A binder for this site on SdhE, a flavin (FAD) assembly factor from Pseudomonadota, has to cope with a helical surface where oily and aromatic side chains lie among polar and charged ones. Covering the oily groups releases water, but any polar group buried along the way needs a new hydrogen-bond partner. The binder here is an antibody Fv. All structures and binding outcomes below come from computer prediction, not from measurement.

The target sequence is: MRELDVLLERYLAGSYQFASSQDKAAFEQILALQDPELARYLLAGHEPTDPAIASVVAQISPRPSVR

The starting Fv is: VH: QVQLVQSGAEVKKPGASVKVSCKASGYKFTYYGMNWVRQAPGQGLEWMGNIKPQDGETNYNEKFKNRVTMTRDTSTSTVYMELSSLRSEDTAVYYCARSTYLGFEYWGQGTLVTVSS VL: DIVMTQSPDSLAVSLGERATINCKSSQSLYSSFLGKNGLTWYQQKPGQPPKLLIYWASTRESGVPDRFSGSGSGTDFTLTISSLQAEDVAVYYCQNNDSFPYTFGGGTKVEIK

The predicted pose of the binder on its target:
């Protein structure tokens, strides 16, 4: 999915080298997700229940406050 | 055509500070990390640290963490590296380099900083 | 943290002969996430900034001649110049690009014999 590829590649280009070990591990889990679930988090604004994954999702696809 | 253009050569006395600039053009400034690498005359490359232009987050090599400050100005697409308490051992060419997870793809022309009494 | 050790420190090679440069890291540079080793090679000619040659241990950057090849995994890596040309006289650096701190090896100076 093209929009997903753009967001993930931008994270790798500009954020990955600053990421902690925990953030890198969470990013690996994010990349293991199937495209429909990944799209829910990165495009549709669904918040993951795992706080580590939620933190990295926010870095990949920062959104205005929804809360 | 990505370009990184650094400020000119500097001559400093021991104990002073130097601030080197690196102006980026030809790409989305906030999308890529910026690094500083120095090279003393006849010596190898030494990674000093990086800055994330998007939010200003930095990581410093332990060797320099008490003397180095890296900042950026997103309105001018410019990264700065300031090194304080200069010693003669800090005489080097200082490079900025844009990075991705692949490596340091684009480098500035280098800035010679000479520290002498 | 991550120490990068290159050998030899200098190397004199006749034109057309093979040059081999070794790099060892104190920790594995393999990323299970990327399926790649975060080891990058640079060439620096006199008076110039470094130029990225090879990333992921073995992938040539665009425009880099086929005579340059990288190999290795984990902690042991090699840069090979299969047939040395005059323009290959330079200092070569390996770099940990896997995790902070992003340190360089000490460099290997390659000269014509």
């Amino acid at each position: 999915m093209r929009e997903l590829d753009v967001l993930l590649e931008r994270y790798l280009a500009g954020s990955y080298q600053f990421a902690s070990s925990q953030d890198k591990a969470a990013f690996e889990q994010i990349l293991a997700l199937q495209d429909p679930e990944l799209a829910r988090y990165l495009l549709a604004g669904h918040e993951p229940t795992d706080p580590a994954i939620a933190s990295v999702v926010a870095q990949i696809s920062p959104r205005p406050s929804v809360r | 055509q990505v370009q990184l253009v650094q400020s000119g050569a500097e001559v400093k006395k021991p104990g002073a500070s130097v601030k080197v600039s690196c102006k980026a053009s030809g790409y989305k400034f906030t999308y890529y990390g910026m690094n500083w690498v120095r090279q003393a005359p006849g010596q190898g490359l030494e990674w000093m640290g990086n800055i994330k232009p998007q939010d200003g987050e930095t990581n410093y090599n332990e060797k320099f963490k008490n003397r180095v400050t890296m900042t950026r100005d997103t309105s001018t697409s410019t990264v700065y590296m300031e090194l304080s308490s200069l010693r003669s051992e800090d005489t080097a060419v200082y490079y900025c380099a844009r990075s991705t997870y692949l490596g340091f793809e684009y480098w500035g022309q280098g800035t010679l900083v000479t520290v002498s009494s | 943290d991550i120490v990068m050790t290159q050998s030899p420190d200098s190397l004199a090679v006749s034109l057309g002969e093979r040059a081999t440069i070794n790099c060892k890291s104190s920790q594995s540079l393999y990323s299970s996430f990327l399926g790649k080793n975060g080891l990058t090679w640079y060439q620096q000619k006199p008076g110039q900034p470094p130029k990225l040659l090879i990333y992921w241990a073995s992938t040539r950057e665009s425009g880099v001649p086929d005579r340059f090849s990288g190999s290795g995994s984990g902690t042991d890596f090699t840069l090979t110049i299969s047939s040395l040309q005059a323009e290959d006289v330079a200092v070569y650096y390996c770099q940990n690009n896997d995790s902070f701190p992003y340190t360089f090896g000490g460099g290997t100076k390659v000269e014509i014999k």

Binder residues are marked HC (heavy chain) or LC (light chain), and unmarked residues are the target's. Numbering is sequential along each chain. Each mutant is compared with the parent sequence, meaning the best design up to that point.

What happens with isoleucine in place of LC Leu34? Affinity is expected to stay about the same, so the parent sequence stands. The leucine, in CDR-L1, has no steady contact with the target, while the isoleucine rests against Tyr16. The two are equally sized hydrocarbons, and this added contact brings no evident benefit.

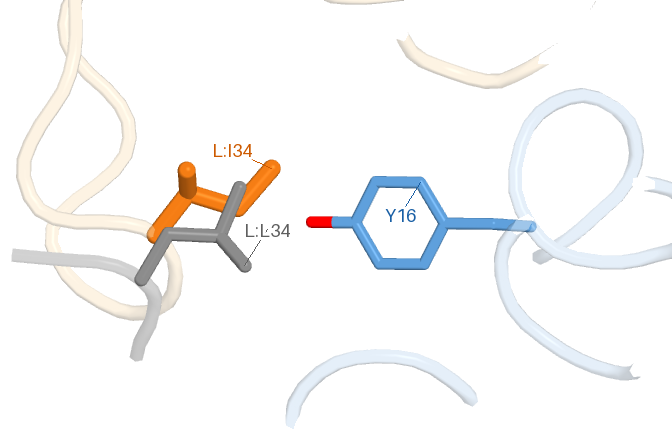
Isoleucine in place of LC Leu34 near Tyr16, with the old side chain gray, the new one orange and target residues blue. Each close-up shows one of several predicted models, with close polar atoms joined by dashes; a bond that most other predictions lack is treated as absent in the text.

How does tryptophan in place of HC Lys52 fare? It is expected to reduce affinity and is dropped. From CDR-H2, the lysine hydrogen-bonds to Ser15 and lies against both Ser15 and Phe18. The mutant cannot be placed reliably on the target. A rigid double ring probably fits poorly where a slender, flexible chain reaches between these residues.

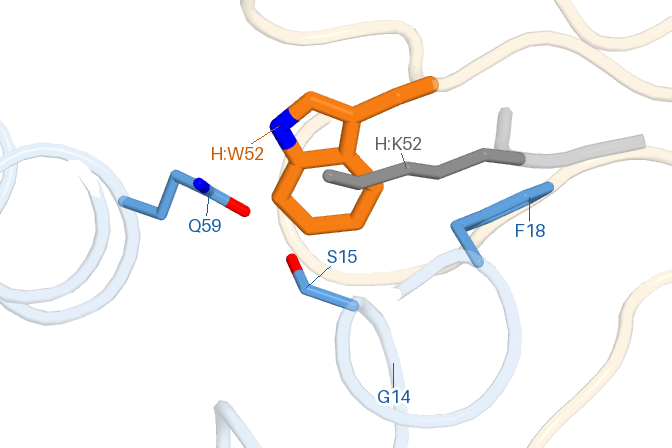
Tryptophan in place of HC Lys52, with Gly14, Ser15, Phe18 and Gln59.

What about arginine in place of HC Ser99? A reduction in affinity is expected, and serine stays. This small CDR-H3 residue hydrogen-bonds to Gln17, whereas the mutant has no dependable binding position. Arginine can donate hydrogen bonds too, but it may be too long for a partner so close.

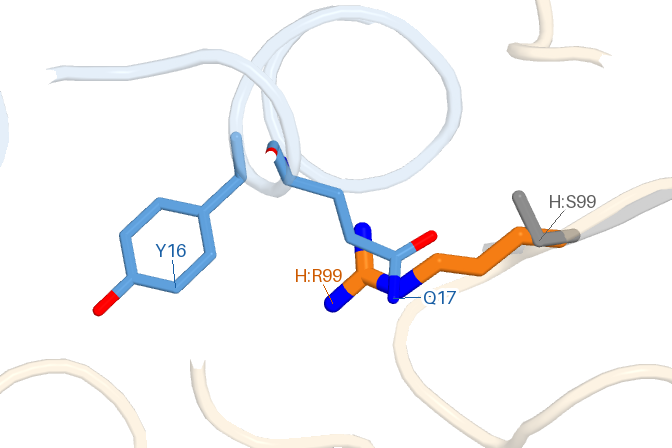
Arginine in place of HC Ser99, overlaid on the parent's pose beside Tyr16 and Gln17.

What does lysine in place of LC Phe33 do? This substitution is expected to reduce affinity and is not kept. The CDR-L1 phenylalanine nestles against Leu12, Tyr16, Phe27, Glu28 and Leu31, a largely hydrophobic patch. With lysine, the arrangement of the complex becomes uncertain. Although Glu28 offers an opposite charge, a flexible, charged chain is presumably a poor substitute for a flat ring here.

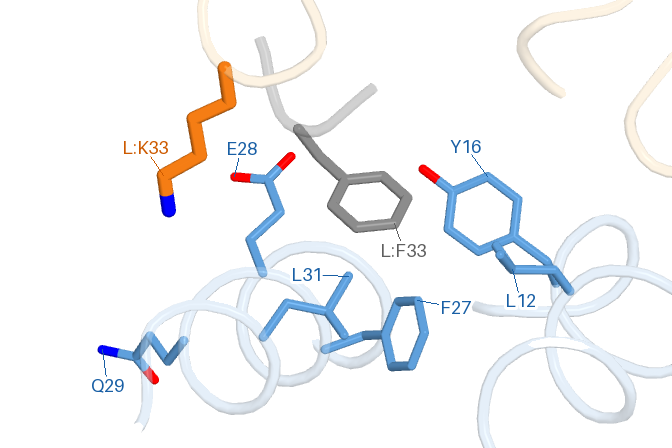
Lysine in place of LC Phe33, overlaid on the parent's pose with Leu12, Tyr16, Phe27, Glu28, Gln29 and Leu31.

What follows from methionine in place of HC Asn59 together with leucine in place of LC Tyr102? The pair is expected to reduce affinity, and neither is retained. HC Asn59 in CDR-H2 only grazes Phe18, but LC Tyr102 in CDR-L3 lies against Gln17 and hydrogen-bonds to its backbone. No trustworthy model of the mutant complex emerges. Leucine's lack of a hydroxyl is a plausible cause, though the two substitutions cannot be judged separately.

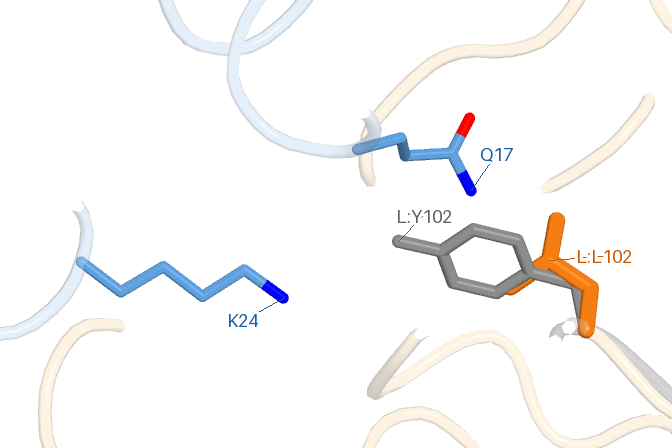
Leucine in place of LC Tyr102, overlaid on the parent's pose with Gln17 and Lys24.

What is the effect of glutamine in place of HC Glu57? It is expected to enhance affinity, and this mutant becomes the parent sequence. The CDR-H2 glutamate hardly reaches Phe18, while glutamine packs against it and hydrogen-bonds to its backbone. The shape is nearly unchanged, but the negative charge is gone. A neutral side chain is probably easier to strip of water beside an aromatic ring.

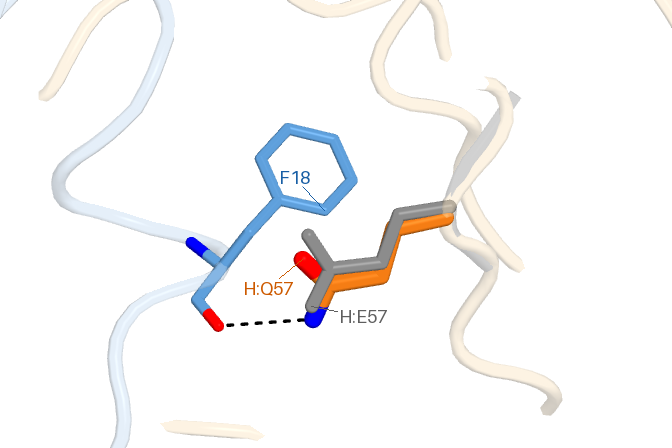
Glutamine in place of HC Glu57, next to Phe18.

How do alanine in place of HC Gly33 and arginine in place of HC Lys52 work together? Reduced affinity is expected, so both are discarded. The CDR-H1 glycine lightly brushes Ala13, Gly14 and Phe18, and alanine presses on Phe18. Arginine reproduces the lysine's contacts with Ser15 and Phe18. Elsewhere, hydrogen bonds vanish between HC Gln57 and the Phe18 backbone and between LC Asn97 and Gln17. The added methyl may nudge the target out of position, though this pair alone cannot show that.

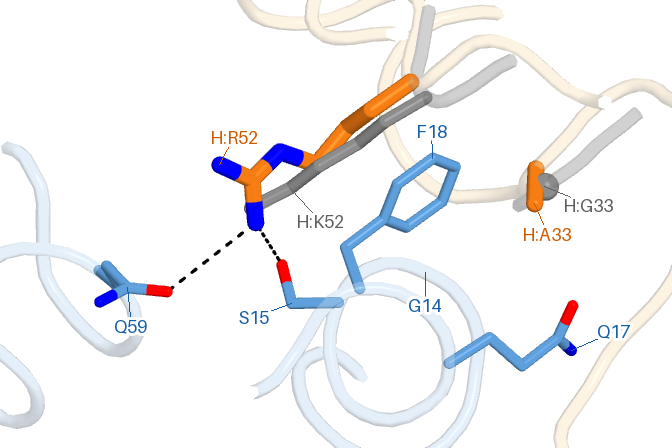
Arginine in place of HC Lys52 and alanine in place of HC Gly33, with Gly14, Ser15, Gln17, Phe18 and Gln59.

What comes of histidine in place of both HC Tyr101 and LC Phe33? Together they are expected to enhance affinity, and both enter the parent sequence. In CDR-H3, HC His101 packs against Leu12 as the tyrosine does. LC His33 leaves the phenylalanine's contacts with Tyr16, Phe27 and Leu31 to lie against Lys24, Ala25 and Glu28, with a hydrogen bond to Glu28. Neighboring LC Leu34 now meets Tyr16. A polar ring may suit this charged edge while leucine covers the oily patch, but neither histidine can claim the gain alone.

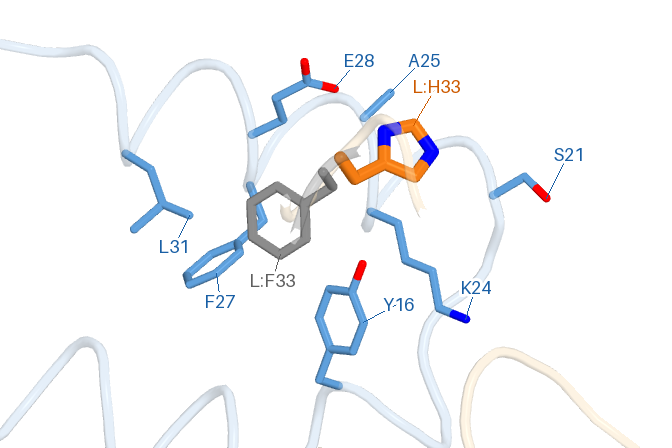
Histidine in place of LC Phe33, with Tyr16, Ser21, Lys24, Ala25, Phe27, Glu28 and Leu31.

What happens with glutamate in place of HC Gly33 plus threonine in place of HC Ile51? This mutant is expected to reduce affinity sharply and is set aside. Both original residues make only glancing contact, the glycine with Ala13, Gly14 and Phe18, and the CDR-H2 isoleucine with Phe18. The mutant finds no convincing position on the target. Forcing a carboxylate into a glycine's space could be costly, and the threonine might also disturb its own loop.

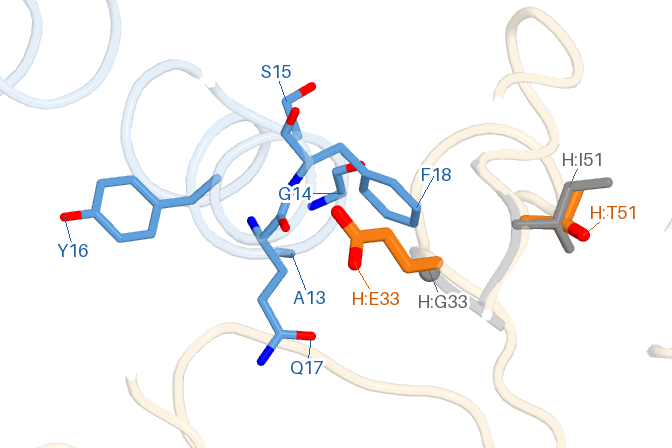
Glutamate in place of HC Gly33 and threonine in place of HC Ile51, overlaid on the parent's pose with Ala13 through Phe18.

And threonine in place of HC Gly33 by itself? A large reduction in affinity is expected, so glycine remains. Threonine hydrogen-bonds to the Ala13 backbone and packs on Phe18, which HC Asn59 now also contacts. However, HC Gln57 loses its bond to the Phe18 backbone and LC Asn97 its bond to Gln17, just as in the alanine-containing mutant. Any side chain here probably displaces the target, at a price that new local contacts do not repay.

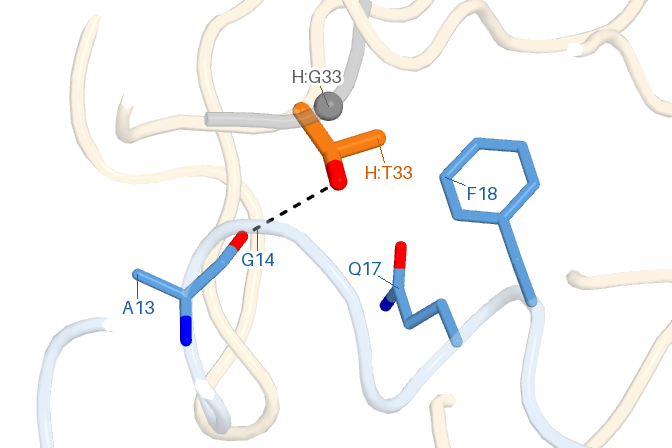
Threonine in place of HC Gly33, with Ala13, Gly14, Gln17 and Phe18.

How does tryptophan in place of HC Gln57 compare? Expected affinity is essentially unchanged, and glutamine is retained. Tryptophan gives up the backbone hydrogen bond and only skims Phe18, while the backbone of LC Asp98 gains a hydrogen bond to Lys24. Since both neutral residues do similarly well, shedding the original glutamate's charge may matter more than any particular contact.

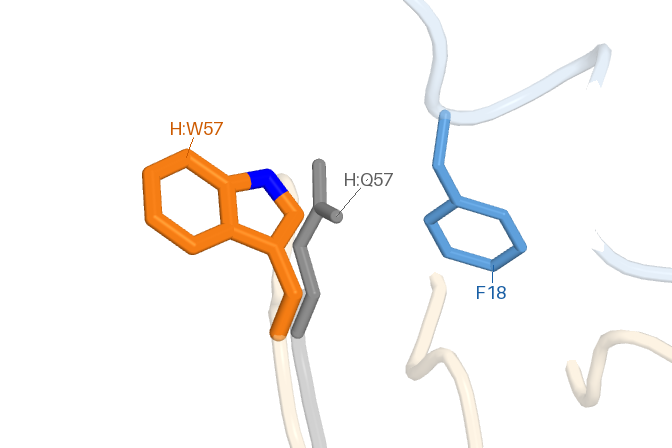
Tryptophan in place of HC Gln57, near Phe18.

What does asparagine in place of HC Tyr31 bring? It is expected to leave affinity much as it is, and is not adopted. At this CDR-H1 position, either residue leans on Arg10 and makes a backbone-to-backbone hydrogen bond with Gly14. That bond needs no particular side chain, and the aromatic ring appears dispensable.

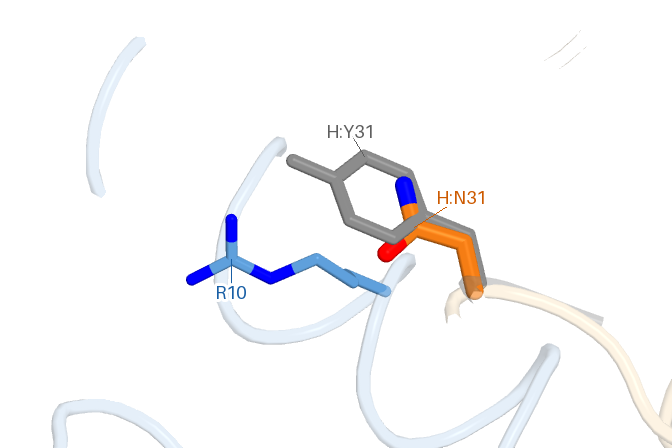
Asparagine in place of HC Tyr31, beside Arg10.

What about aspartate in place of LC Asn97 combined with arginine in place of LC Tyr102? The combination is expected to reduce affinity greatly and is rejected. In the parent sequence, both CDR-L3 residues hydrogen-bond to Gln17, the tyrosine through the target's backbone. Aspartate makes no lasting contact, and arginine scarcely touches Gln17. Losing this double grip is the likely cause, though each substitution's share is unknown.

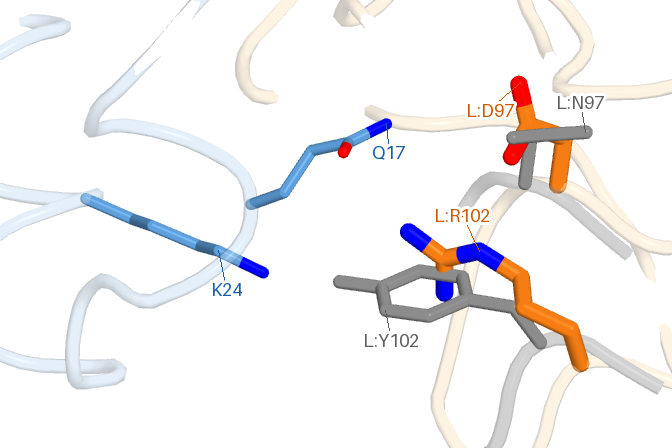
Arginine in place of LC Tyr102 and aspartate in place of LC Asn97, with Gln17 and Lys24.

What results from glutamate in place of HC Tyr31 with arginine in place of HC Lys52? No appreciable change in affinity is expected, so the parent sequence is kept. Glutamate preserves the contacts with Arg10 and Gly14 and adds a salt bridge to Arg10. Arginine stays against Phe18 and trades packing on Ser15 for a hydrogen bond, while HC His101 picks up Tyr16. The new polar bonds may do little more than replace bonds to water.

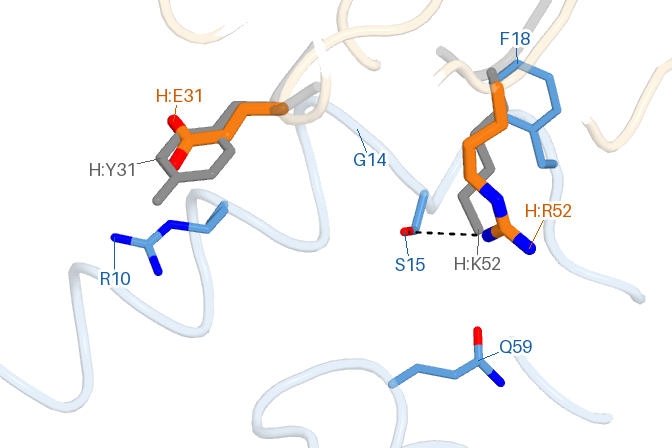
Glutamate in place of HC Tyr31 and arginine in place of HC Lys52, with Arg10, Gly14, Ser15, Phe18 and Gln59.

How does isoleucine in place of HC Phe104 turn out? Enhanced affinity is expected, and the substitution joins the parent sequence. The CDR-H3 phenylalanine only just reaches Gln17, and isoleucine has no steady target contact at all, so the contacts do not explain the gain. A smaller hydrophobic residue might let the nearby loops settle differently.

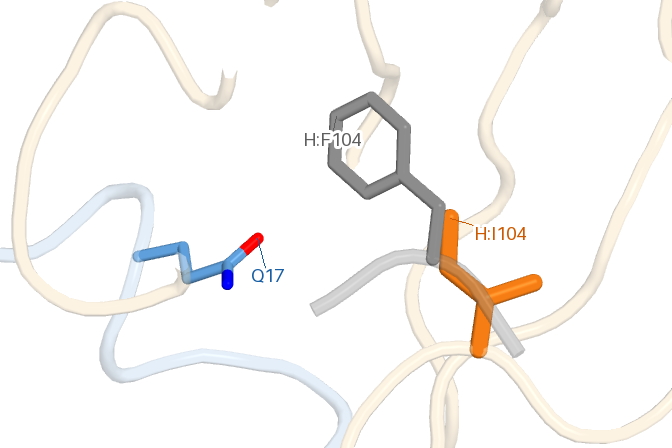
Isoleucine in place of HC Phe104, with Gln17.

What does arginine in place of HC Lys52 do on its own? Affinity is expected to hold roughly steady, and lysine stays. Lysine packs against Ser15 and Phe18, arginine against Phe18 only. Either long, flexible cation seems acceptable. This also points toward the alanine at HC position 33 as the liability in their earlier pairing, although the parent sequence has since changed.

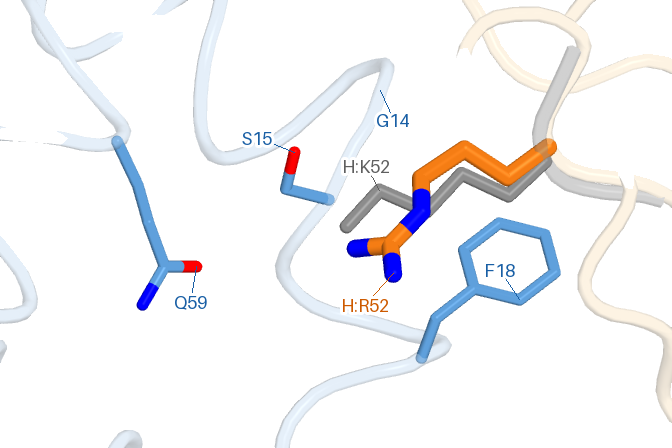
Arginine in place of HC Lys52, with Gly14, Ser15, Phe18 and Gln59.

What is the effect of serine in place of HC Thr100? It is expected to reduce affinity, so threonine is kept. In this parent sequence the threonine makes only faint contact with Ala13, whereas serine packs against it. The contacts therefore do not account for the loss. Threonine's branched side chain may help hold CDR-H3 in shape.

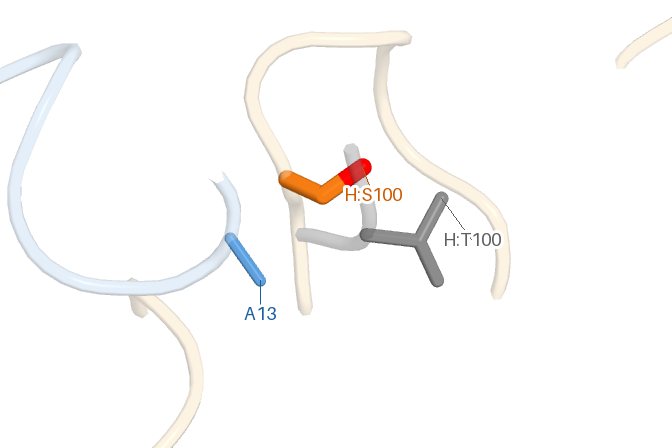
Serine in place of HC Thr100 beside Ala13, with the parent overlaid on the mutant's pose.

How do arginine in place of HC Lys52 and methionine in place of LC Asn97 fare together? They are expected to reduce affinity steeply, and neither is carried forward. Arginine packs on Phe18 and hydrogen-bonds to Ser15, while methionine loses the asparagine's hydrogen bond to Gln17 and hardly touches it. Because arginine alone makes little difference to this same parent sequence, methionine is the likely cause. Gln17 seems to need a matching amide here.

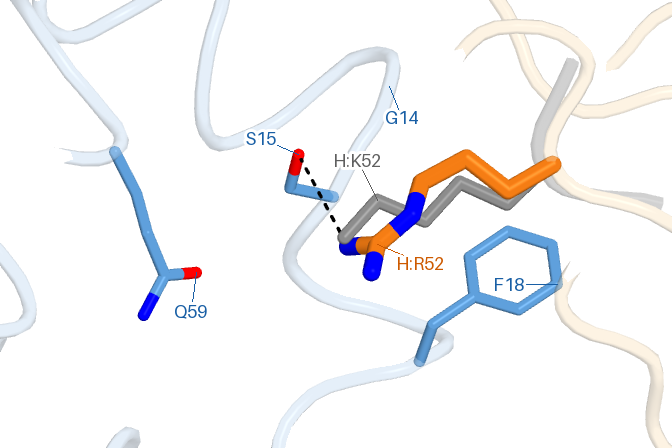
Arginine in place of HC Lys52 in the double mutant, with Gly14, Ser15, Phe18 and Gln59.

The best design overall carries HC Gln57, HC His101, HC Ile104 and LC His33. It is expected to have much higher affinity than the starting Fv, and its interface is modelled with confidence.

Its sequence is: VH: QVQLVQSGAEVKKPGASVKVSCKASGYKFTYYGMNWVRQAPGQGLEWMGNIKPQDGQTNYNEKFKNRVTMTRDTSTSTVYMELSSLRSEDTAVYYCARSTHLGIEYWGQGTLVTVSS VL: DIVMTQSPDSLAVSLGERATINCKSSQSLYSSHLGKNGLTWYQQKPGQPPKLLIYWASTRESGVPDRFSGSGSGTDFTLTISSLQAEDVAVYYCQNNDSFPYTFGGGTKVEIK

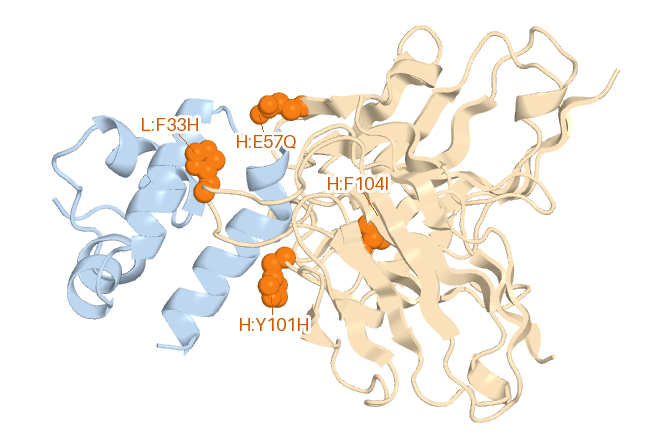
The final complex, with the target pale blue, the binder pale orange and the side chains that differ from the start as orange spheres.

The predictions favor a binder that surrounds Gln17 with neutral hydrogen-bonding groups. In the final model, LC Asn97 and HC Asn50 bond to this residue, and LC Tyr102 and HC Asn59 bond to its backbone. Next door, Phe18 is covered by HC Asn50, HC Lys52 and HC Gln57. Lysine or arginine suits HC position 52, and a neutral residue suits HC position 57. Glycine is favored at HC position 33, where the backbone comes close enough to hydrogen-bond with that of Ala13.

Elsewhere, an aliphatic residue at LC position 34 covers Leu12, Tyr16 and Phe27. The two histidines are favored as a pair, with LC His33 bonding to Glu28 and HC His101 lying against Glu9 and Leu12. HC Thr100 and HC Ile104 are preferred for reasons that may lie within the antibody, while HC position 31, beside Arg10, tolerates varied side chains.

The predictions argue against any side chain at HC position 33, tryptophan at HC position 52, arginine at HC position 99, lysine at LC position 33, and substitutions that break the CDR-L3 hydrogen bonds to Gln17. On this surface, an extra contact is worth little if it disturbs those already in place.